# Fitting a nanobody to ribonuclease VapC

The surface this nanobody covers on the bacterial ribonuclease VapC is formed mainly by helices and an adjoining loop. It mixes hydrophobic side chains with polar and charged ones.

Target sequence: MKIVADTSAFIAILQKEQDADIYRQTLMEAEKILVSTATAVELHIVVTSRLGAEGILRFNHLLAQPLFEIMPVDVQQMALANQAYERFGKGRHPARLNYGDLFSYALAKSRNLPLLFKGDDFSKTDLVSCL

Starting nanobody: EVQLVESGGGTVQPGGSLRLSCEVSGTTVSGVFTGWDRQAPGKQRELVATIRSSGSLHYADSVKGRFAISRDKDKNTVYLEMNNLKPEDTAVYYCDVLELFPPGGLGEISWGQGTQVTVSS

Predicted structure:
């Protein structure tokens, strides 16, 4: 199964949240994990902050594995992200999608793929959840 | 502690074959991603081949059809069969083990010390 992964899925693992094992298992069982370039930048910030320089070196090697495909943001995705803000954005809708969420949304929507995420935000959108 | 011991390197003529071995201890080869990287003089380390924990295989385009990666769960060993070797395959070959998502971490990798492969007439 091809999936898109949001930052929140990786954070669940990194912070040892109660359901970390479900996220870990879902990622390991995927045939391909698509990650937006925007999401990858966000993850770089989080991993650097949490794990330091050594952690980011290991994380870069992880993302270089063939399991992952880092997807550029294009004009179609920009349009989808803008529409997602209008429909589901923070201050506009109970989903409360923030800036980073829009790119995970746009990638999943543009590729018609399920999204792996944690939290209430995406569950209130029209995306299909991996869980 | 994960430990990796590579063997099987050497010098061969173009068109020759070699089989590299990597004995793994401290973890099981069936529960992690295992693979081979290589580094030629003056070049960056590059991925050559990977076995996922599921058993799925991946090869770099430069070696596809010539190299075969495999593992033996009973011996906890990973192999790289290299056929039709070319001068551009000359490099130090490193076995690696990657735990993708350890508790509280993202990517834990171990490498061996490497084994030299030289392809020359």
């Amino acid at each position: 199964m091809k999936i898109v992964a949001d930052t929140s899925a990786f954070i669940a693992i990194l912070q040892k949240e109660q359901d970390a094992d479900i996220y870990r298992q879902t990622l390991m069982e995927a045939e391909k994990i698509l990650v937006s370039t925007a999401t990858a930048v966000e993850l770089h910030i989080v991993v650097t902050s949490r794990l330091g320089a050594e952690g980011i070196l290991r994380f870069n090697h992880l993302l270089a594995q063939p399991l992952f495909e880092i997807m550029p943001v294009d004009v179609q995705q920009m349009a989808l992200a803008n529409q997602a803000y209008e429909r589901f954005g923070k201050g506009r809708h109970p989903a409360r999608l923030n800036y980073g969420d829009l790119f995970s949304y746009a990638l999943a929507k543009s590729r018609n793929l399920p999204l792996l995420f944690k939290g209430d935000d995406f569950s209130k959108t029209d995306l299909v959840s991996c869980l | 502690e994960v430990q990796l011991v590579e063997s099987g390197g050497g010098t061969v003529q173009p068109g020759g074959s070699l089989r590299l071995s990597c004995e793994v201890s401290g973890t099981t080869v069936s529960g992690v991603f295992t693979g081979w990287d290589r580094q030629a003089p003056g070049k960056q380390r590059e991925l050559v081949a990977t076995i996922r924990s599921s058993g799925s295989l991946h090869y770099a385009d430069s070696v596809k059809g010539r190299f075969a990666i495999s593992r033996d769960k009973d011996k906890n060993t990973v192999y790289l069969e290299m056929n039709n070797l070319k001068p551009e395959d000359t490099a130090v070959y490193y076995c690696d083990v990657l735990e993708l998502f350890p508790p509280g971490g993202l990517g834990e990798i171990s490498w061996g010390q490497g084994t030299q492969v030289t392809v020359s007439s």

Residues are numbered sequentially along each chain, not by an antibody scheme. At the start, the binder's CDR3 loop lies against target helix residues including Ile13, Arg24 and Leu62, while CDR1 and CDR2 meet the target loop at Pro66 and Leu67. Every structure and outcome here is computed rather than measured, with each replacement judged by how a model rates the predicted interface.

## Trial 1

Q: Binder Ser53 in CDR2 grazes target Met28, and Leu98 in CDR3 rests on target Gln65. What do S53L and L98F do together?

A: Predicted affinity decreases sharply, and the starting design stays. The variant cannot be placed reliably on the target. Either larger side chain might crowd the interface.

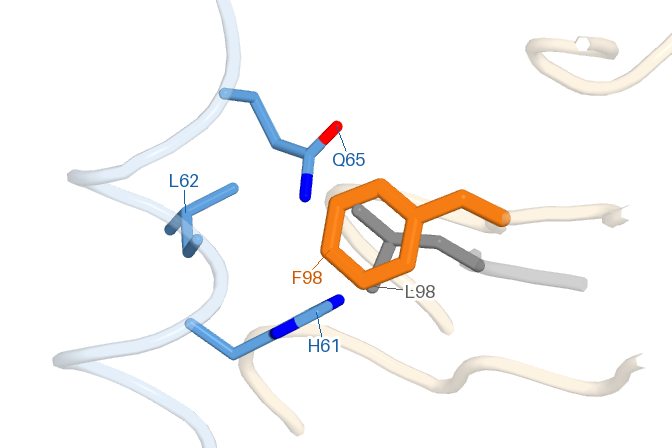
L98F is shown with the old side chain in gray, the new one in orange, and target His61, Leu62 and Gln65 in blue. Here and below, any dashes link polar atoms that lie close in one sampled model; only those that persist from model to model count as bonds in the text.

## Trial 2

Q: Binder Pro102 in CDR3 only brushes target Ile13 and Arg24. How does P102E fare?

A: It scores far below the start and is dropped, with no dependable bound structure. Since proline touches so little, its value may lie in shaping the loop.

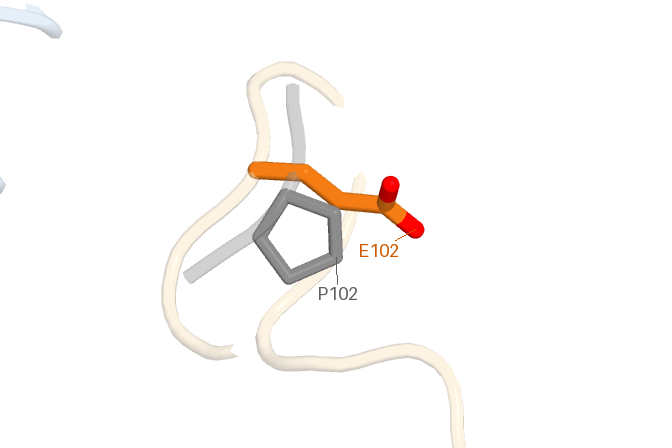
P102E is shown with no target residue close enough to draw.

## Trial 3

Q: Binder Phe33 in CDR1 lies against target Leu67, and Ile109 in CDR3 against target His61. What follows from F33Y with I109V?

A: Predicted affinity increases greatly, making this the best design so far. Tyr33 meets target Gln65, while Val109 keeps the histidine contact and adds packing and a backbone hydrogen bond with target Arg58. Binder Thr50 also gains a hydrogen bond to target Gln65. The smaller valine may let the backbone approach the helix, but neither replacement can be credited alone.

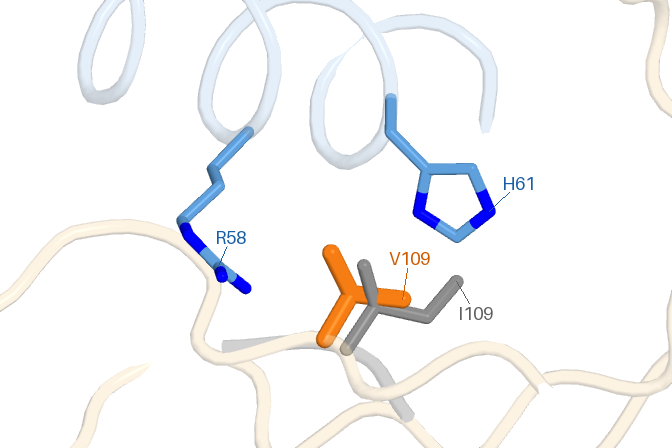
I109V is shown beside target Arg58 and His61.

## Trial 4

Q: Binder Gly107 in CDR3 scarcely reaches target Arg58 and Leu62. What happens when G107V gives it a side chain?

A: Predicted affinity is essentially unchanged, so glycine stays. Valine packs against both residues, but binder Thr50 loses its hydrogen bond to target Gln65. The gains and the loss may cancel.

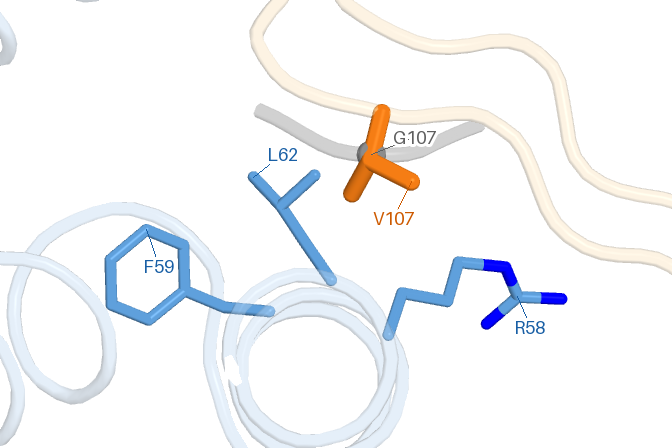
G107V is shown with target Arg58, Phe59 and Leu62.

## Trial 5

Q: In CDR3, binder Leu100 contacts target Leu62. Its neighbour Phe101 sits among target Ile13, Arg24, Leu27, Met28 and Phe68, with a backbone hydrogen bond to Arg24. What comes of L100G with F101T?

A: The variant is a much poorer predicted binder and is set aside. Its position on the target is uncertain. Threonine probably cannot fill the ring's largely hydrophobic pocket, and glycine may also loosen the loop.

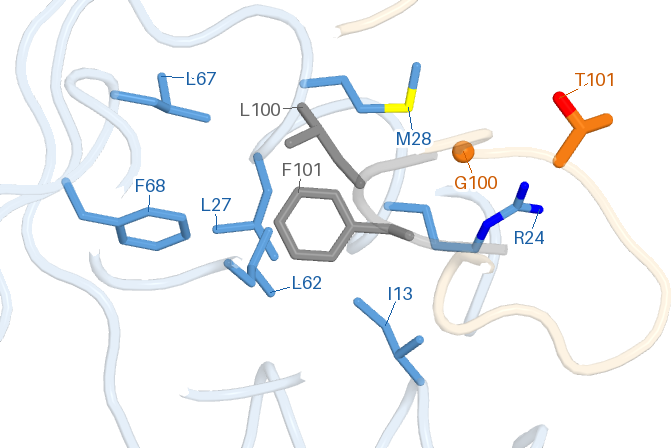
F101T and L100G are laid onto the earlier design's pose, among target Ile13, Arg24, Leu27, Met28, Leu62, Leu67 and Phe68.

## Trial 6

Q: Binder Gly105 in CDR3 skims target Ile13 and Leu14, while Val109 engages target Arg58 and His61. Where do G105A and V109I lead?

A: The pair scores far below the best design so far and is discarded. Ala105 adds no real contact, Ile109 loses both the packing and the hydrogen bond with target Arg58, and binder Thr50 lets go of target Gln65. This fits a preference for valine at 109, although the alanine may share the blame.

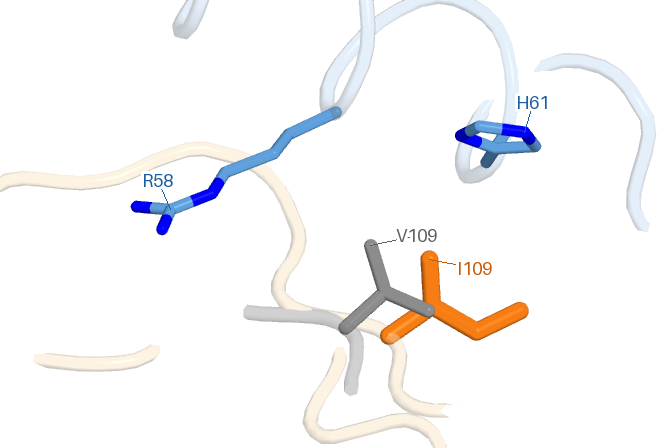
V109I is shown next to target Arg58 and His61.

## Trial 7

Q: Binder Thr50 in CDR2 hydrogen-bonds to target Gln65, and Leu98 lies against target His61 and Gln65. What is the effect of T50I with L98I?

A: Predicted affinity decreases steeply, and neither is kept. No trustworthy pose emerges. Isoleucine lacks threonine's hydroxyl and branches closer to the backbone than leucine, so either replacement could disturb the fit.

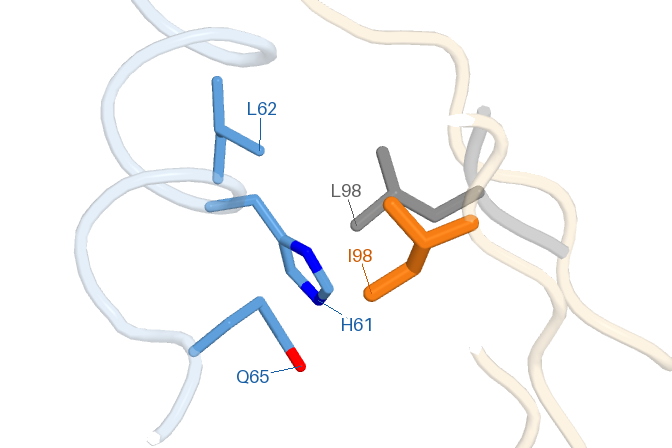
L98I is shown with target His61, Leu62 and Gln65.

## Trial 8

Q: Binder Leu100 leans on target Leu62. What does L100P do?

A: It gives a better predicted binder, which becomes the best design so far. Pro100 hardly touches target Leu62, while binder Phe101 gains contact with target Leu67. Proline restricts the backbone and may hold CDR3 in a shape that presents the neighbouring ring well.

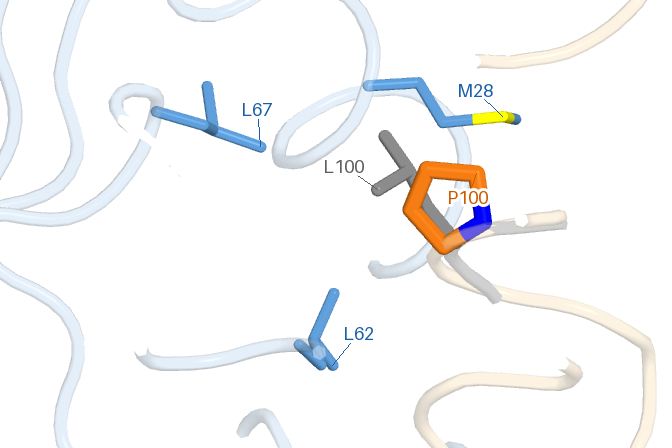
L100P is shown near target Met28, Leu62 and Leu67.

## Trial 9

Q: Binder Gly105 sits at the edge of target Ile13 and Leu14, and Val109 contacts target Arg58 and His61. How about G105F with V109H?

A: This variant scores far below the best design so far and is not retained. There is no reliable complex to inspect. Both positions receive rings, plausibly more bulk than they can accommodate so near the helices.

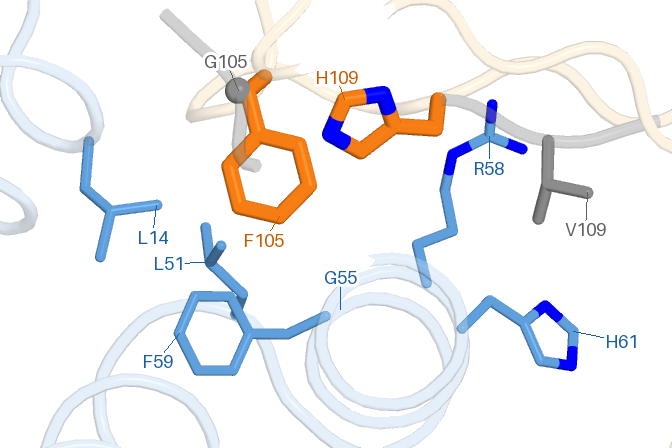
G105F and V109H are shown among target Leu14, Leu51, Gly55, Arg58, Phe59 and His61.

## Trial 10

Q: Binder Val29 in CDR1 has no consistent contact with the target. Does V29I change anything?

A: It scores about level with the best design so far, and valine remains. Ile29 makes no lasting contact either, which probably explains the indifference despite some shifts elsewhere.

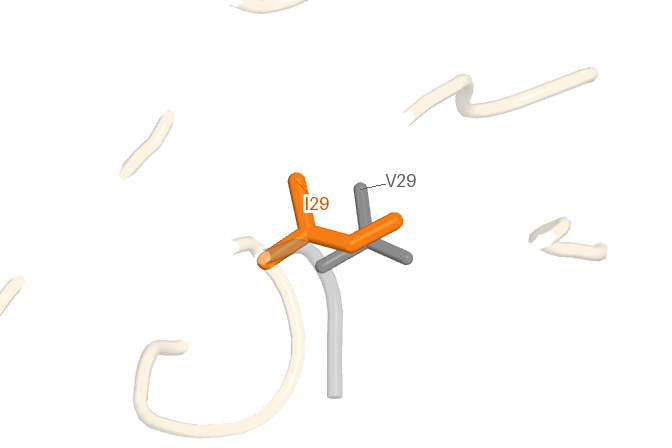
V29I is shown with no target residue within drawing range.

## Trial 11

Q: Binder Asp96 in CDR3 hydrogen-bonds to target His61, and Pro102 lightly touches target Ile13 and Arg24. What do D96T and P102Q bring?

A: Predicted affinity decreases, so both are left behind. Thr96 loses hold of the target, Gln102 merely grazes target Ile13, and binder Thr50 parts from target Gln65 and Pro66. Lost hydrogen bonds, a more flexible loop or both could be responsible.

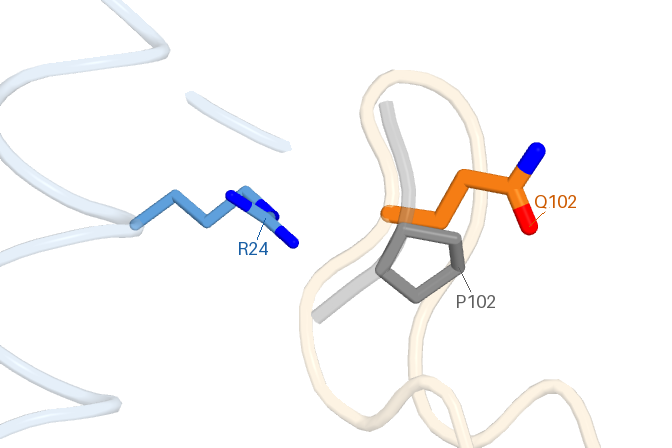
P102Q is shown beside target Arg24.

## Trial 12

Q: With binder Asp96 bonded to target His61 and Pro100 just reaching target Leu62, how do D96Y and P100M compare?

A: Predicted affinity holds roughly steady, and the pair is not adopted. Tyr96 packs against target His61 and hydrogen-bonds to Gln65, while Met100 spreads across target Leu62, Gln65, Leu67 and Phe68. The added packing may only offset the loss of proline's rigidity.

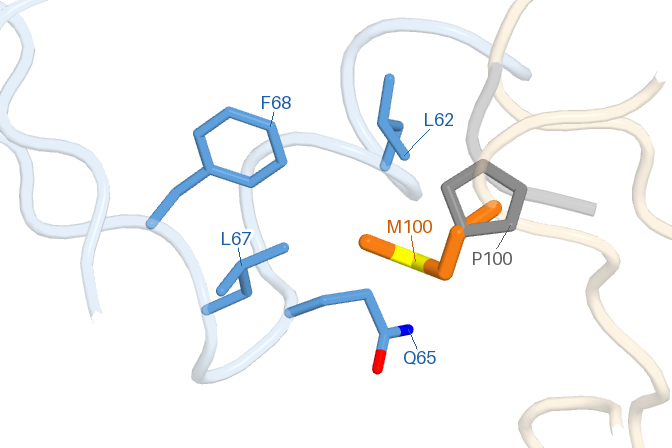
P100M is shown with target Leu62, Gln65, Leu67 and Phe68.

## Trial 13

Q: Binder Leu98 still presses on target His61 and Gln65. What does L98V do by itself?

A: The result is a much poorer predicted binder, so leucine stays. Val98 only just reaches those residues, suggesting that it is too short. Phenylalanine and isoleucine also appeared here in losing pairs, so leucine's shape may matter along with its length.

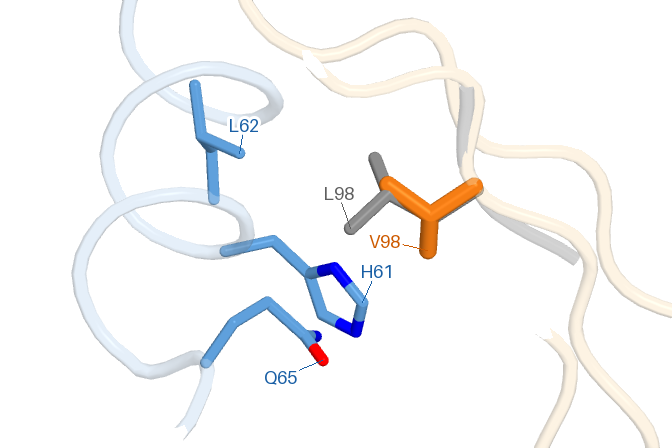
L98V is shown facing target His61, Leu62 and Gln65.

## Trial 14

Q: Binder Arg52 in CDR2 hydrogen-bonds to the backbone of target Ala30 and Glu31 and contacts target Leu67. Binder Gly107 brushes target Arg58 and Leu62. What happens with R52I and G107V?

A: Predicted affinity increases, and both enter the best design so far. Ile52 trades the hydrogen bonds for packing on target Pro66, and Val107 settles against target Arg58 and Leu62. G107V alone was neutral in an earlier design, which points to R52I or the combination. A compact nonpolar side chain may cost less to bury than a flexible, charged arginine.

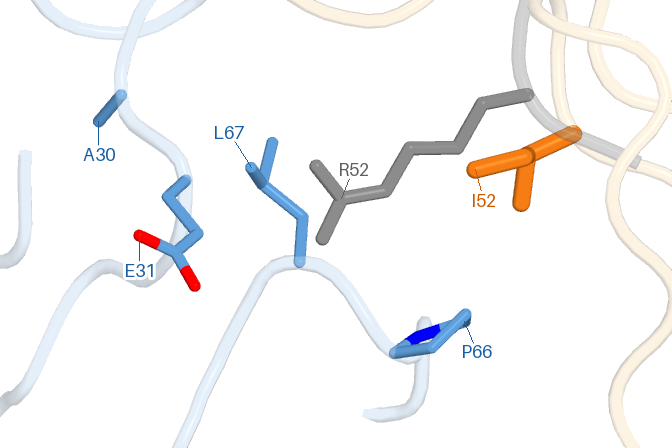
R52I is shown with target Ala30, Glu31, Pro66 and Leu67.

## Trial 15

Q: Binder Leu106 in CDR3 lies among target Phe10, Ile13, Leu14 and Phe59. How does L106T turn out?

A: It scores far below the best design so far and is rejected. Thr106 keeps no stable contact with the target. A short, polar side chain probably leaves this hydrophobic patch unfilled.

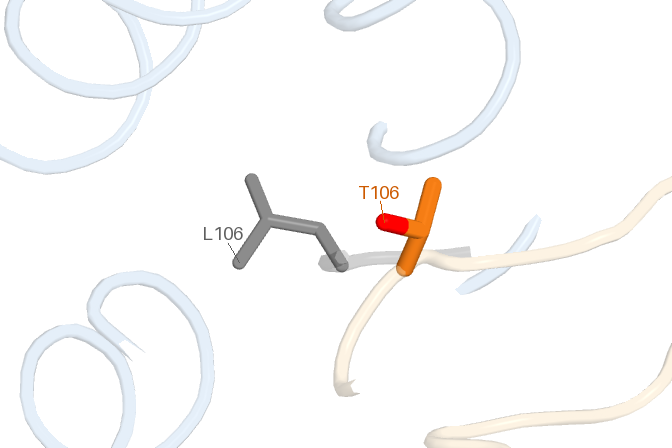
L106T is shown with the old binder laid onto the new pose and no target residue near enough to draw.

## The final design

The best design overall comes from trial 14 and carries F33Y, R52I, L100P, G107V and I109V. It is a far better predicted binder than the start, and its interface is modelled with confidence.

Final sequence: EVQLVESGGGTVQPGGSLRLSCEVSGTTVSGVYTGWDRQAPGKQRELVATIISSGSLHYADSVKGRFAISRDKDKNTVYLEMNNLKPEDTAVYYCDVLEPFPPGGLVEVSWGQGTQVTVSS

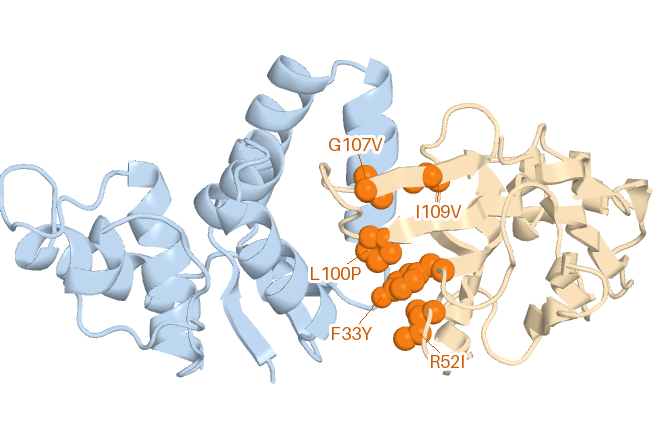
The whole final complex is shown with the target in pale blue, the binder in pale orange and the side chains that differ from the start as orange spheres.

## What this target wants

The predictions favor large hydrophobic side chains in CDR3. Binder Phe101 fills the pocket around target Ile13, Leu27, Met28 and Phe68, and binder Leu106 covers the patch around target Phe10, Leu14 and Phe59. Binder Leu98 supplies the reach to meet target His61, Leu62 and Gln65. Single replacements support both leucines, whereas Phe101 was changed only in a pair.

Around these anchors, the predictions favor prolines at binder positions 100 and 102, probably for loop shape. Paired replacements lend more tentative support to binder Gly105, Val107 and Val109 along the helices, Asp96 beside target His61, and Tyr33 and Ile52 against target Gln65 and Pro66.

The changes to avoid are shortening the anchors or making them polar, replacing binder Pro102 with a flexible polar residue, and enlarging binder positions 105 and 109 together. Extra contacts alone do not reliably increase predicted affinity.